Nanobody mutations against a Bacillota amino acid-binding protein

The target is an amino acid-binding protein from Bacillota, possibly just one domain of it: MLKQLSVLIENKKGSLAEVTSMLKDKDINIRAIAAFDTPDYGILRLIVDVPERAKDALEECGYGVVLTDVIAVELEDEKGALNGILTVLEEEDLQIEYIYSFVIRNHASPLMILKVNDLDQAISILGDNKIKVANRNDIHK

The starting binder is a nanobody: QVQLVESGGGLVQVGGSLRLSCVVSGSIPFTLTEGWYRQAPGKRREMVADIEEYGTLRYAGSVKGRFTISRDNAKKTSYLQMNNVKPEDTGVYYCRLVGRKSYWGQGTQVTVSS

Predicted structure:
């Protein structure tokens, strides 16, 4: 189970670079990043090595920041692996709010980041279906 | 421009109930979360409950099962229903809205007496 940052950014040039530069200046590693657009602004979602420190740094610069618990699931390199996981989760009364994926360094299988409405239920369902949930050490070493 | 005003605080007996309200006025931006924080004397401000952008509710472990957060979108108001209150629930309760920046109310005092 991982902590994710969510940050609202303006839909203008340089907004992504501004946030990532602040984290770089604080020596904070970004392991995953996804940008979600709305008509008026973007939502930047980040997996970083030191999430509480990242939140404090961005808040000091005036950003609103939310830390959220998310699940990282390993995707097998086979056809239908993603659909298999999503189907398992949909068979229960579980809402998947969003997903994104990333590859950690050196030959690692892709990871799918999941935000769900019921974290404990999701972990239970995945465990019952022998789907591996990556832990913090698997992602940050 | 965005203003948050808490109300409903006061004195409550151990085991009693209290309902806090937070009215949001002004041009409300897109919000990642809306919720309640509290601060006891000499302690850090801590999250009590919030509503995430897609409606998922979160609670601090210390209040889970006793407190309920809700929102009336038409009235632009969030509520914190506090049931079975304990002395450790004493503190200043702040509503918070997280958008491009954090917006805080001025707080409402809750005092739990034995």
């Amino acid at each position: 189970m991982l902590k994710q940052l969510s940050v609202l950014i303006e839909n203008k040039k340089g907004s992504l670079a501004e946030v990532t530069s602040m984290l770089k200046d604080k020596d904070i590693n970004i392991r995953a990043i996804a940008a979600f657009d709305t008509p008026d602004y973007g939502i930047l979602r980040l997996i970083v090595d030191v999430p509480e420190r990242a939140k404090d740094a961005l808040e000091e610069c005036g950003y609103g920041v939310v830390l959220t618990d998310v699940i990282a699931v390993e995707l097998e390199d086979e056809k239908g692996a993603l659909n298999g996981i999503l189907t398992v989760l949909e068979e229960e009364d579980l809402q998947i709010e969003y997903i994104y994926s990333f590859v950690i360094r050196n030959h690692a299988s892709p990871l799918m980041i999941l935000k769900v409405n019921d974290l404990d239920q999701a972990i239970s369902i995945l465990g019952d279906n022998k789907i591996k949930v990556a832990n913090r050490n698997d992602i940050h070493k | 421009q965005v203003q948050l005003v808490e109300s409903g605080g006061g004195l409550v007996q151990v085991g009693g109930s209290l309902r806090l309200s937070c009215v949001v006025s002004g041009s409300i931006p897109f919000t990642l979360t809306e919720g309640w924080y509290r601060q006891a004397p000499g302690k850090r401000r801590e999250m009590v409950a919030d509503i995430e952008e897609y409606g998922t509710l979160r609670y601090a472990g210390s209040v889970k099962g006793r407190f309920t957060i809700s929102r009336d979108n038409a009235k632009k108001t969030s509520y914190l229903q506090m049931n079975n209150v304990k002395p450790e629930d004493t503190g200043v309760y702040y509503c918070r809205l997280v958008g491009r920046k954090s917006y805080w109310g001025q707080g409402t005092q809750v005092t739990v007496s034995s």

Numbering runs sequentially along each chain, without an antibody numbering scheme. Every structure and binding effect here comes from computation, not measurement.

All three binding loops meet the target. In CDR1, F30 lies against target L8, Y41 and I43, while L32 covers a strand surface formed by target S6, V7, L8, I43 and V66. In CDR2, E52 and E53 form salt bridges with target K115 and R45, and Y54 rests on target E97 and Y98. In CDR3, V98 meets target G64 and V66, and R96 and R100 pair with target E59 and E10.

Each candidate carries mutations in the binder and is compared with the reference, the best design so far, beginning with this one.

1. What happens with E52I in CDR2 and K101Q in CDR3? Prediction: binding is far weaker, and the reference stays. The candidate cannot be placed reliably on the target. In the reference, E52 pairs with target K115 despite lying near the acidic target E97, whereas K101 only grazes the target's G62–G64 loop. Isoleucine cannot form that salt bridge, a plausible cause, though neither mutation is tested alone.

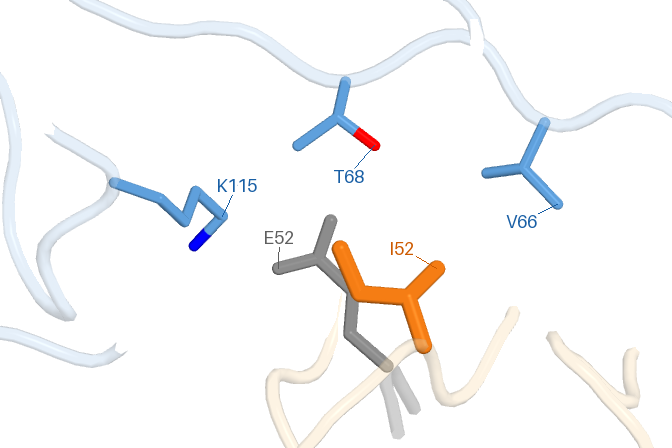
E52I near target V66, T68 and K115, with the old side chain gray, the new one orange and target residues blue. In every panel, a dashed line is a polar contact in that particular model; the discussion ignores those that don't recur across predictions.

2. How do F30Y in CDR1 and G99A in CDR3 fare? Prediction: the candidate binds more tightly and becomes the reference, carrying both forward. Y30 keeps phenylalanine's contacts with target L8 and I43, but not Y41. A99, like glycine, only brushes target L8 and G64. The contacts do not explain the gain; alanine might help by making the loop less flexible.

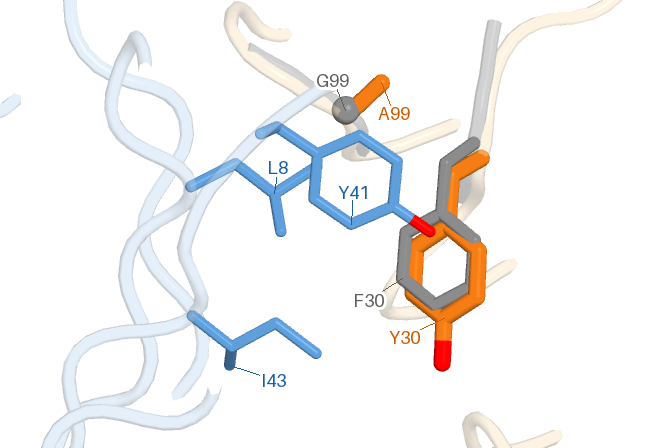
F30Y and G99A, with target L8, Y41 and I43.

3. What follows from Y30N in CDR1, E53Y in CDR2 and S102L in CDR3? Prediction: the set is tolerated, with about the same binding, and is not kept. N30 leaves target L8 and I43 for Y41. Y53 gives up the salt bridge to target R45, but lies against target Y41 and I43 and hydrogen-bonds to Y41. L102 stays peripheral, and binder R96 loses its pairing with target E59. The new ring may compensate for the one removed.

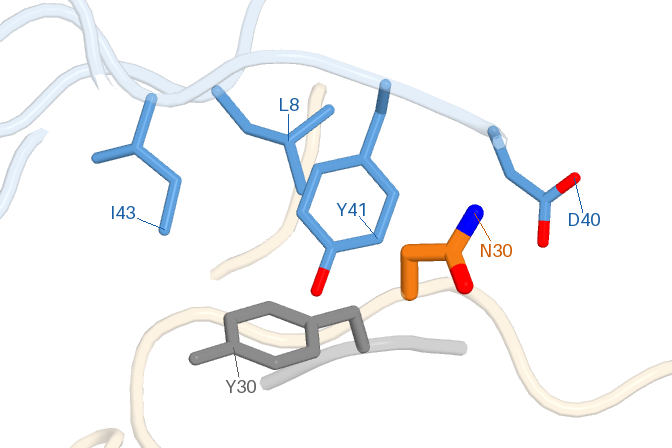
Y30N beside target L8, D40, Y41 and I43.

4. What is the effect of L32R in CDR1, Y54E in CDR2 and R100K in CDR3? Prediction: they greatly impair binding and are dropped. R32 abandons leucine's place on target S6, V7, L8 and V66, and binder Y30 slips off target L8 and I43. E54 gains a salt bridge to target R45, but puts a negative charge beside target E97 where a ring used to rest. K100 preserves the pairing with target E10. The lost nonpolar packing probably outweighs the added salt bridge.

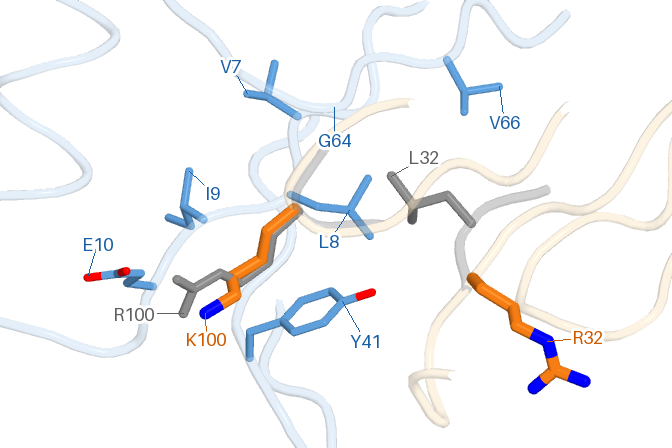
R100K and L32R, with target V7, L8, I9, E10, Y41, G64 and V66.

5. What do Y54F and L57K, both in CDR2, do? Prediction: binding is stronger, and both enter the reference. F54 rests on target E97 and Y98 just as tyrosine does, so the hydroxyl appears dispensable. Neither leucine nor lysine at 57 touches the target consistently. The contacts leave the improvement unexplained, and neither mutation can take the credit alone.

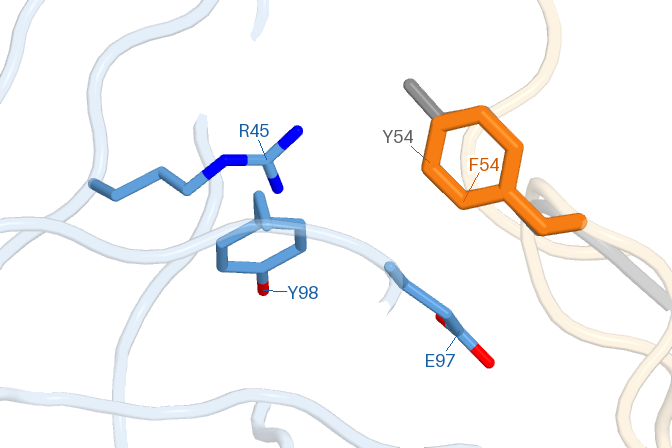
Y54F beside target R45, E97 and Y98.

6. How does F54N in CDR2 combine with V98R and R100Y in CDR3? Prediction: the combination is severely damaging and is set aside. No dependable binding arrangement emerges. Asparagine removes the ring that lies on target E97 and Y98, arginine brings bulk and charge to valine's site on target G64, V65 and V66, and tyrosine cannot form a salt bridge with target E10. Their separate effects are unknown.

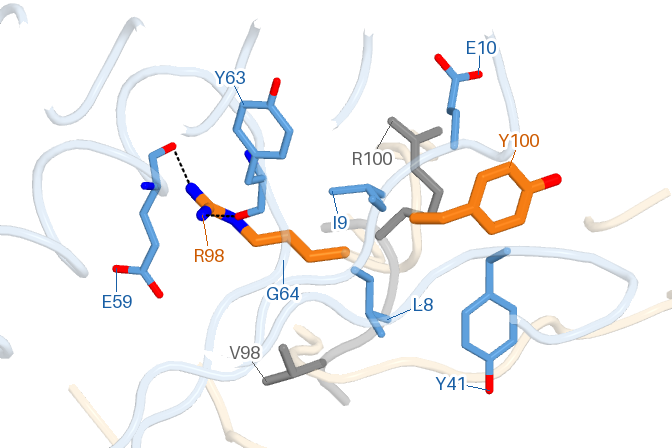
R100Y and V98R, with target L8, I9, E10, Y41, E59, Y63 and G64.

7. What comes of L32E in CDR1 with F54L and T56P in CDR2? Prediction: the candidate binds far more weakly, leaving the reference unchanged. Its position on the target is uncertain. Glutamate would bring charge onto the greasy surface of target L8 and V66, leucine offers target Y98 no ring, and proline cannot donate threonine's hydrogen bond to target E97. Any of these could contribute.

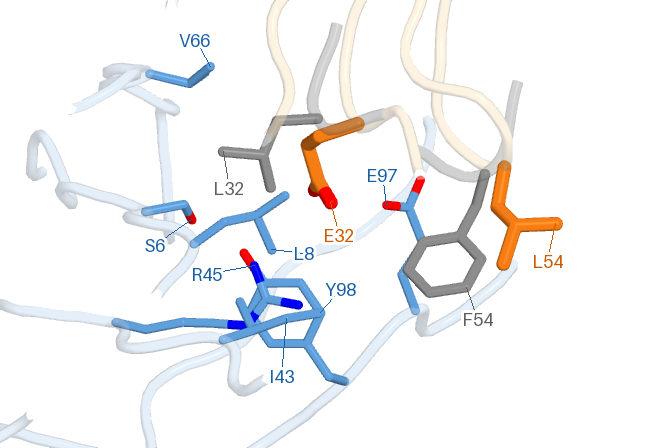
L32E and F54L, laid onto the earlier design's pose, with target S6, L8, I43, R45, V66, E97 and Y98.

8. Do F54Y in CDR2 and S102R in CDR3 change anything? Prediction: binding is about the same, so the reference stands. Y54 retains the contacts with target E97 and Y98. R102 reaches further than serine and pairs with the helix residue E59 of the target, though it also approaches the positive target K55. Binder R96 loses its own pairing with E59, so one salt bridge seems merely to replace another.

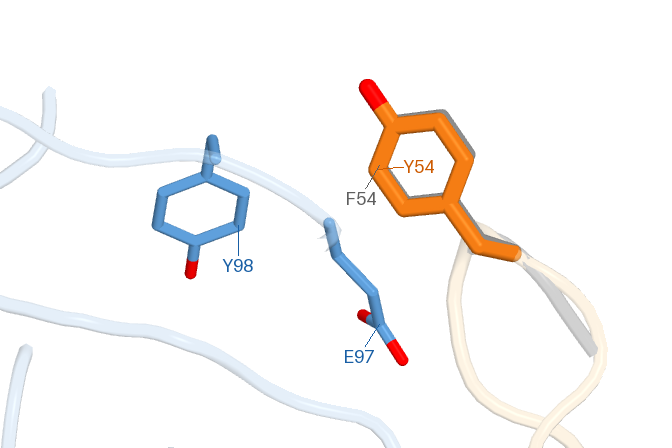
F54Y against target E97 and Y98.

9. What if F54Y in CDR2 comes with A99G in CDR3? Prediction: this candidate is inferior by the score and is not adopted. Position 54 still meets target E97 and Y98, and position 99 still only skims target L8 and G64. Since F54Y also appears in the neutral candidate 8, suspicion falls on the more flexible glycine, although S102R could have masked a cost there.

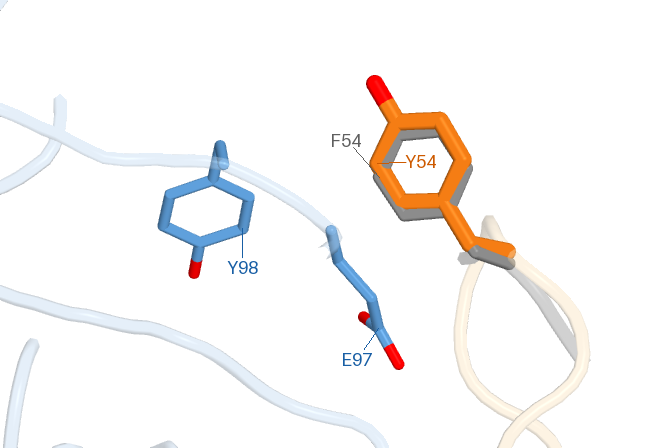
F54Y with target E97 and Y98.

10. How do Y30F in CDR1 and R58N in CDR2 compare with the reference? Prediction: binding is weaker, and neither is kept. F30 holds the same contacts with target L8 and I43. The shorter N58 loses arginine's hydrogen bond to the backbone of target L67, and binder R100 comes away from target L8. Those losses or the missing hydroxyl could be responsible.

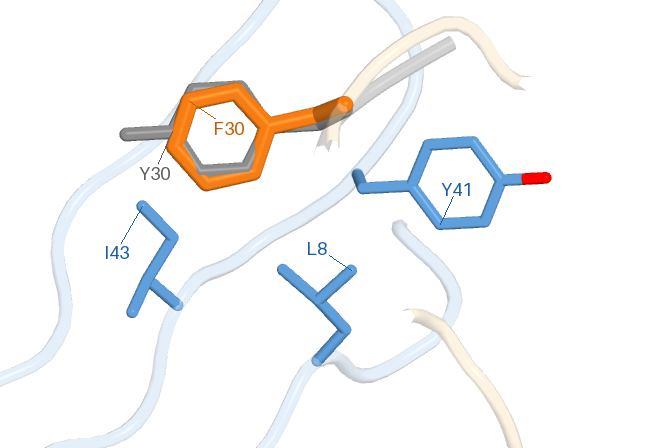
Y30F beside target L8, Y41 and I43.

11. What results from L32Y in CDR1 and E52D in CDR2? Prediction: the pair sharply impairs binding and is discarded. The modelled complex is too uncertain to assign contacts. Tyrosine may be too bulky for leucine's place on target S6, V7, L8 and V66, while aspartate keeps the charge but may be too short to reach target K115.

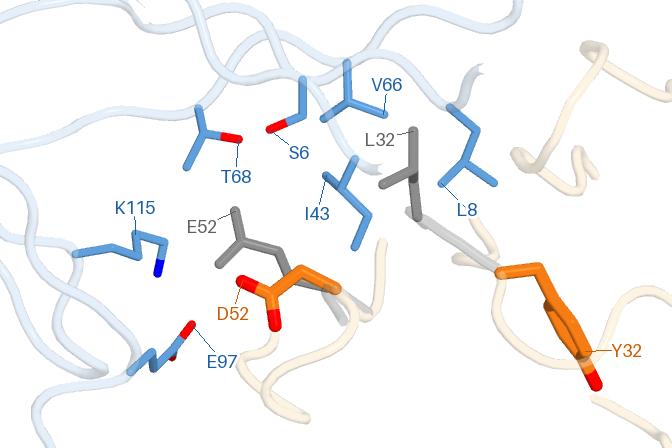
L32Y and E52D, laid onto the earlier design's pose, with target S6, L8, I43, V66, T68, E97 and K115.

12. Where do F54L and R58S, both in CDR2, lead? Prediction: binding is far weaker, and the reference holds. L54 still touches target E97 but loses Y98, and S58 drops the hydrogen bond to the target L67 backbone. That bond is also absent in the neutral candidates 3 and 8, which suggests that losing the aromatic contact is the greater cost.

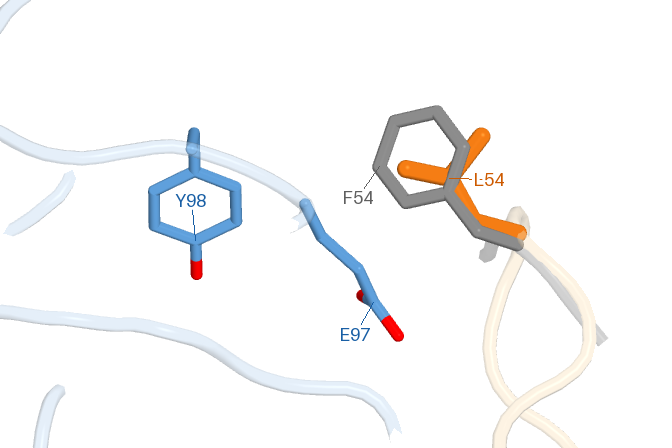
F54L near target E97 and Y98.

13. What about L32V and T33R, both in CDR1? Prediction: the candidate binds much more weakly and goes no further. The shorter V32 keeps target L8 and V66 but loses S6 and V7. R33 stays on target V66 and adds hydrogen bonds to target T68 and the L67 backbone. Meanwhile binder Y30 leaves target L8 and I43 for backbone hydrogen bonds with target D40 and Y41. The new polar contacts apparently cannot repay the disturbed packing.

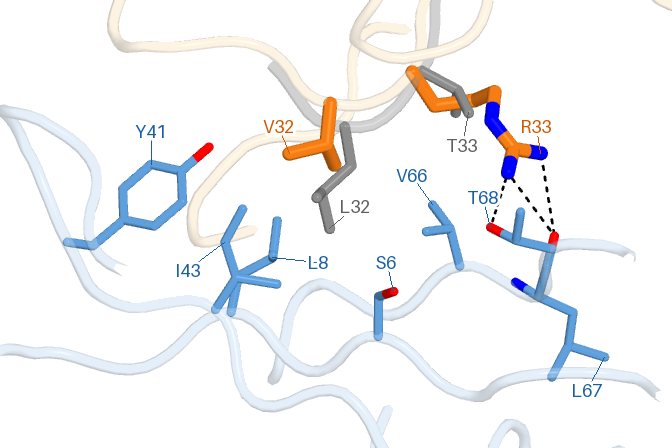
L32V and T33R, with target S6, L8, Y41, I43, V66, L67 and T68.

14. How does CDR1 respond to Y30M and L32E? Prediction: the pair is highly damaging, so the reference remains. No trustworthy placement is found. Methionine replaces the ring lying on target L8 and I43, and glutamate introduces charge beside target L8 and V66. Since candidate 3 tolerates a non-aromatic residue at 30, albeit with other mutations, L32E is the likelier cause.

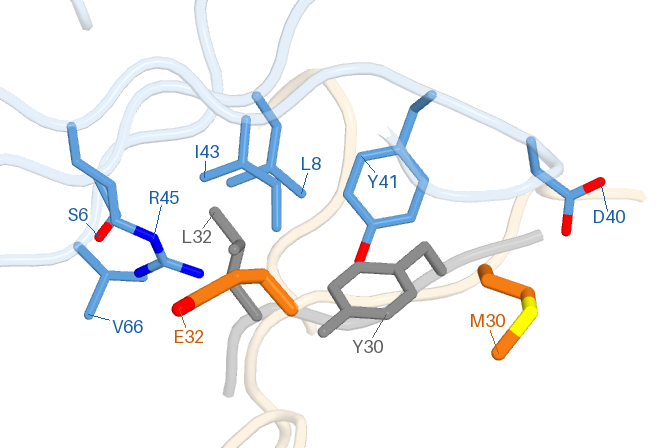
L32E and Y30M, with target S6, L8, D40, Y41, I43, R45 and V66.

15. What do R100F, K101R and S102T do in CDR3? Prediction: they improve binding, and all three pass into the reference. F100 gives up the salt bridge to target E10 but lies against target L8, I9, E10 and Y41, keeping the backbone hydrogen bond to target G64. R101 and T102 remain at the fringe. Binder R58 and R96 lose their bonds to target L67 and E59. Broader packing by the ring is the likeliest explanation, though F100 is not tested alone.

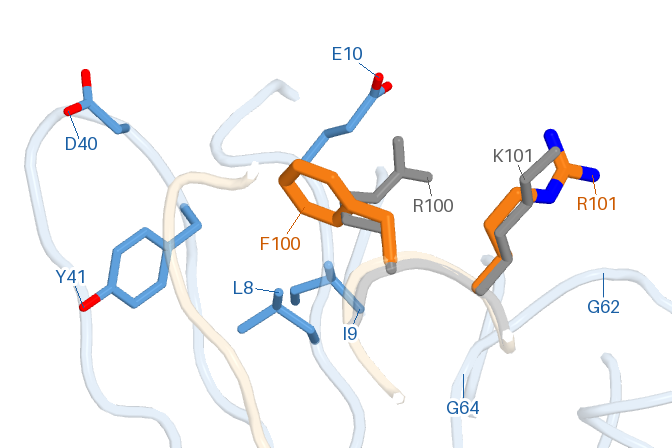
R100F and K101R, with target L8, I9, E10, D40, Y41, G62 and G64.

16. What is the outcome of E53Q in CDR2 and V98K in CDR3? Prediction: the candidate is far inferior by the score and is rejected. Uncharged Q53 loses the salt bridge to target R45 and finds no stable partner. K98 keeps target V66, pairs with target E59 and hydrogen-bonds to the target V65 backbone, but leaves target G64 and approaches the like-charged target K55. Both valine's lost fit and the uncompensated salt bridge may matter.

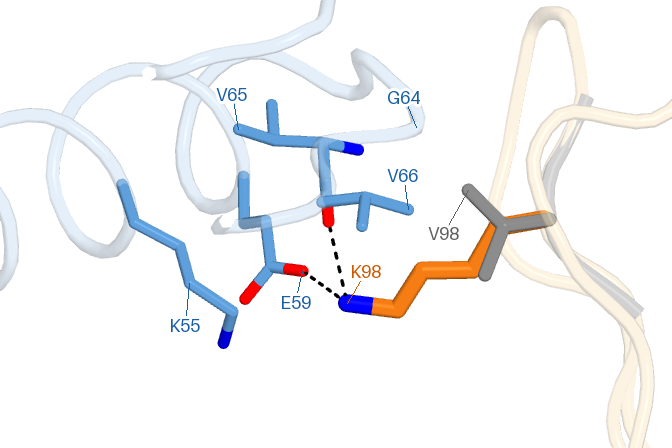
V98K among target K55, E59, G64, V65 and V66.

17. How do L32A in CDR1 and F54Y in CDR2 perform? Prediction: binding is much weaker, and the reference is retained. Leucine here covers target S6, V7 and V66, whereas alanine only grazes target L8 and V66. Binder P29 also loses target Y41. Y54 keeps its contacts with target E97 and Y98 and is tolerated in candidate 8, so the missing leucine probably accounts for most of the loss.

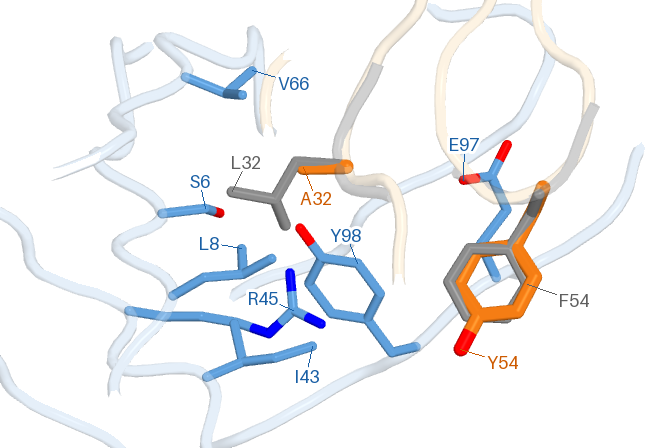
L32A and F54Y, with target S6, L8, I43, R45, V66, E97 and Y98.

18. What happens when L32E in CDR1 joins V98T and R101K in CDR3? Prediction: binding is greatly impaired, and none is carried forward. E32 sits against target S6, L8 and V66, T98 keeps valine's contacts with target G64, V65 and V66, and K101 stays peripheral. Binder P29 loses target Y41. Most contacts survive, but covering a nonpolar surface with charged and polar groups probably costs them hydration without supplying suitable partners.

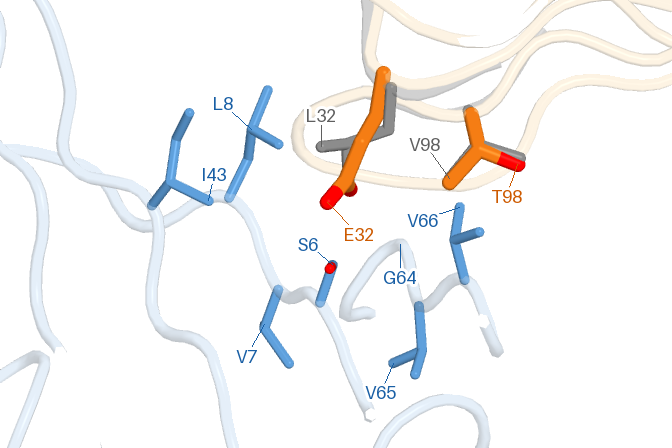
L32E and V98T, with target S6, V7, L8, I43, G64, V65 and V66.

The best design overall is candidate 15: QVQLVESGGGLVQVGGSLRLSCVVSGSIPYTLTEGWYRQAPGKRREMVADIEEFGTKRYAGSVKGRFTISRDNAKKTSYLQMNNVKPEDTGVYYCRLVAFRTYWGQGTQVTVSS

It carries F30Y, Y54F, L57K, G99A, R100F, K101R and S102T. It is predicted to bind far more tightly than the start, and its interface is modelled with confidence.

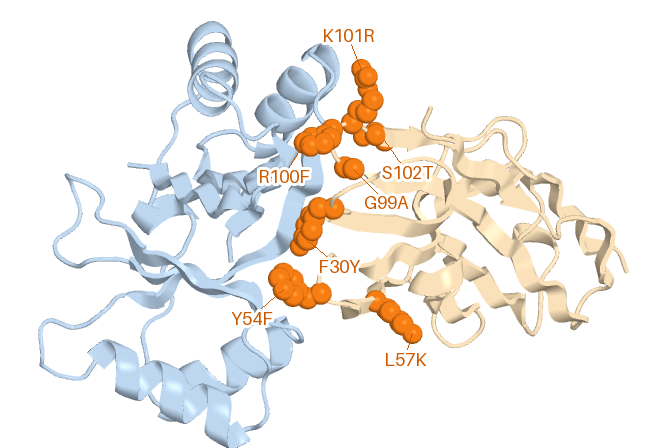
The whole final complex, with the target pale blue, the binder pale orange and side chains that differ from the start as orange spheres.

The predictions favor close, nonpolar coverage of this target's strands, with the caution that every candidate changes several residues together. Leucine at binder position 32, over target S6, V7 and V66, has the strongest support: every candidate with a smaller, larger or charged residue there has much weaker predicted binding. Valine suits binder position 98, against target G64 to V66.

Aromatic rings are favored around this core: binder Y30 by target L8, Y41 and I43, binder F54 on target E97 and Y98, and binder F100 across target L8 to E10 and Y41, with its backbone bonded to target G64. Alanine seems preferable to glycine at binder position 99.

Among polar contacts, the predictions favor keeping binder E52 paired with target K115, and binder E53 with target R45 unless other contacts compensate. Salt bridges to target E10 and E59 appear expendable. They argue against putting charge at binder positions 32 and 98, removing the ring at 54, or trading nonpolar packing for extra hydrogen bonds and salt bridges.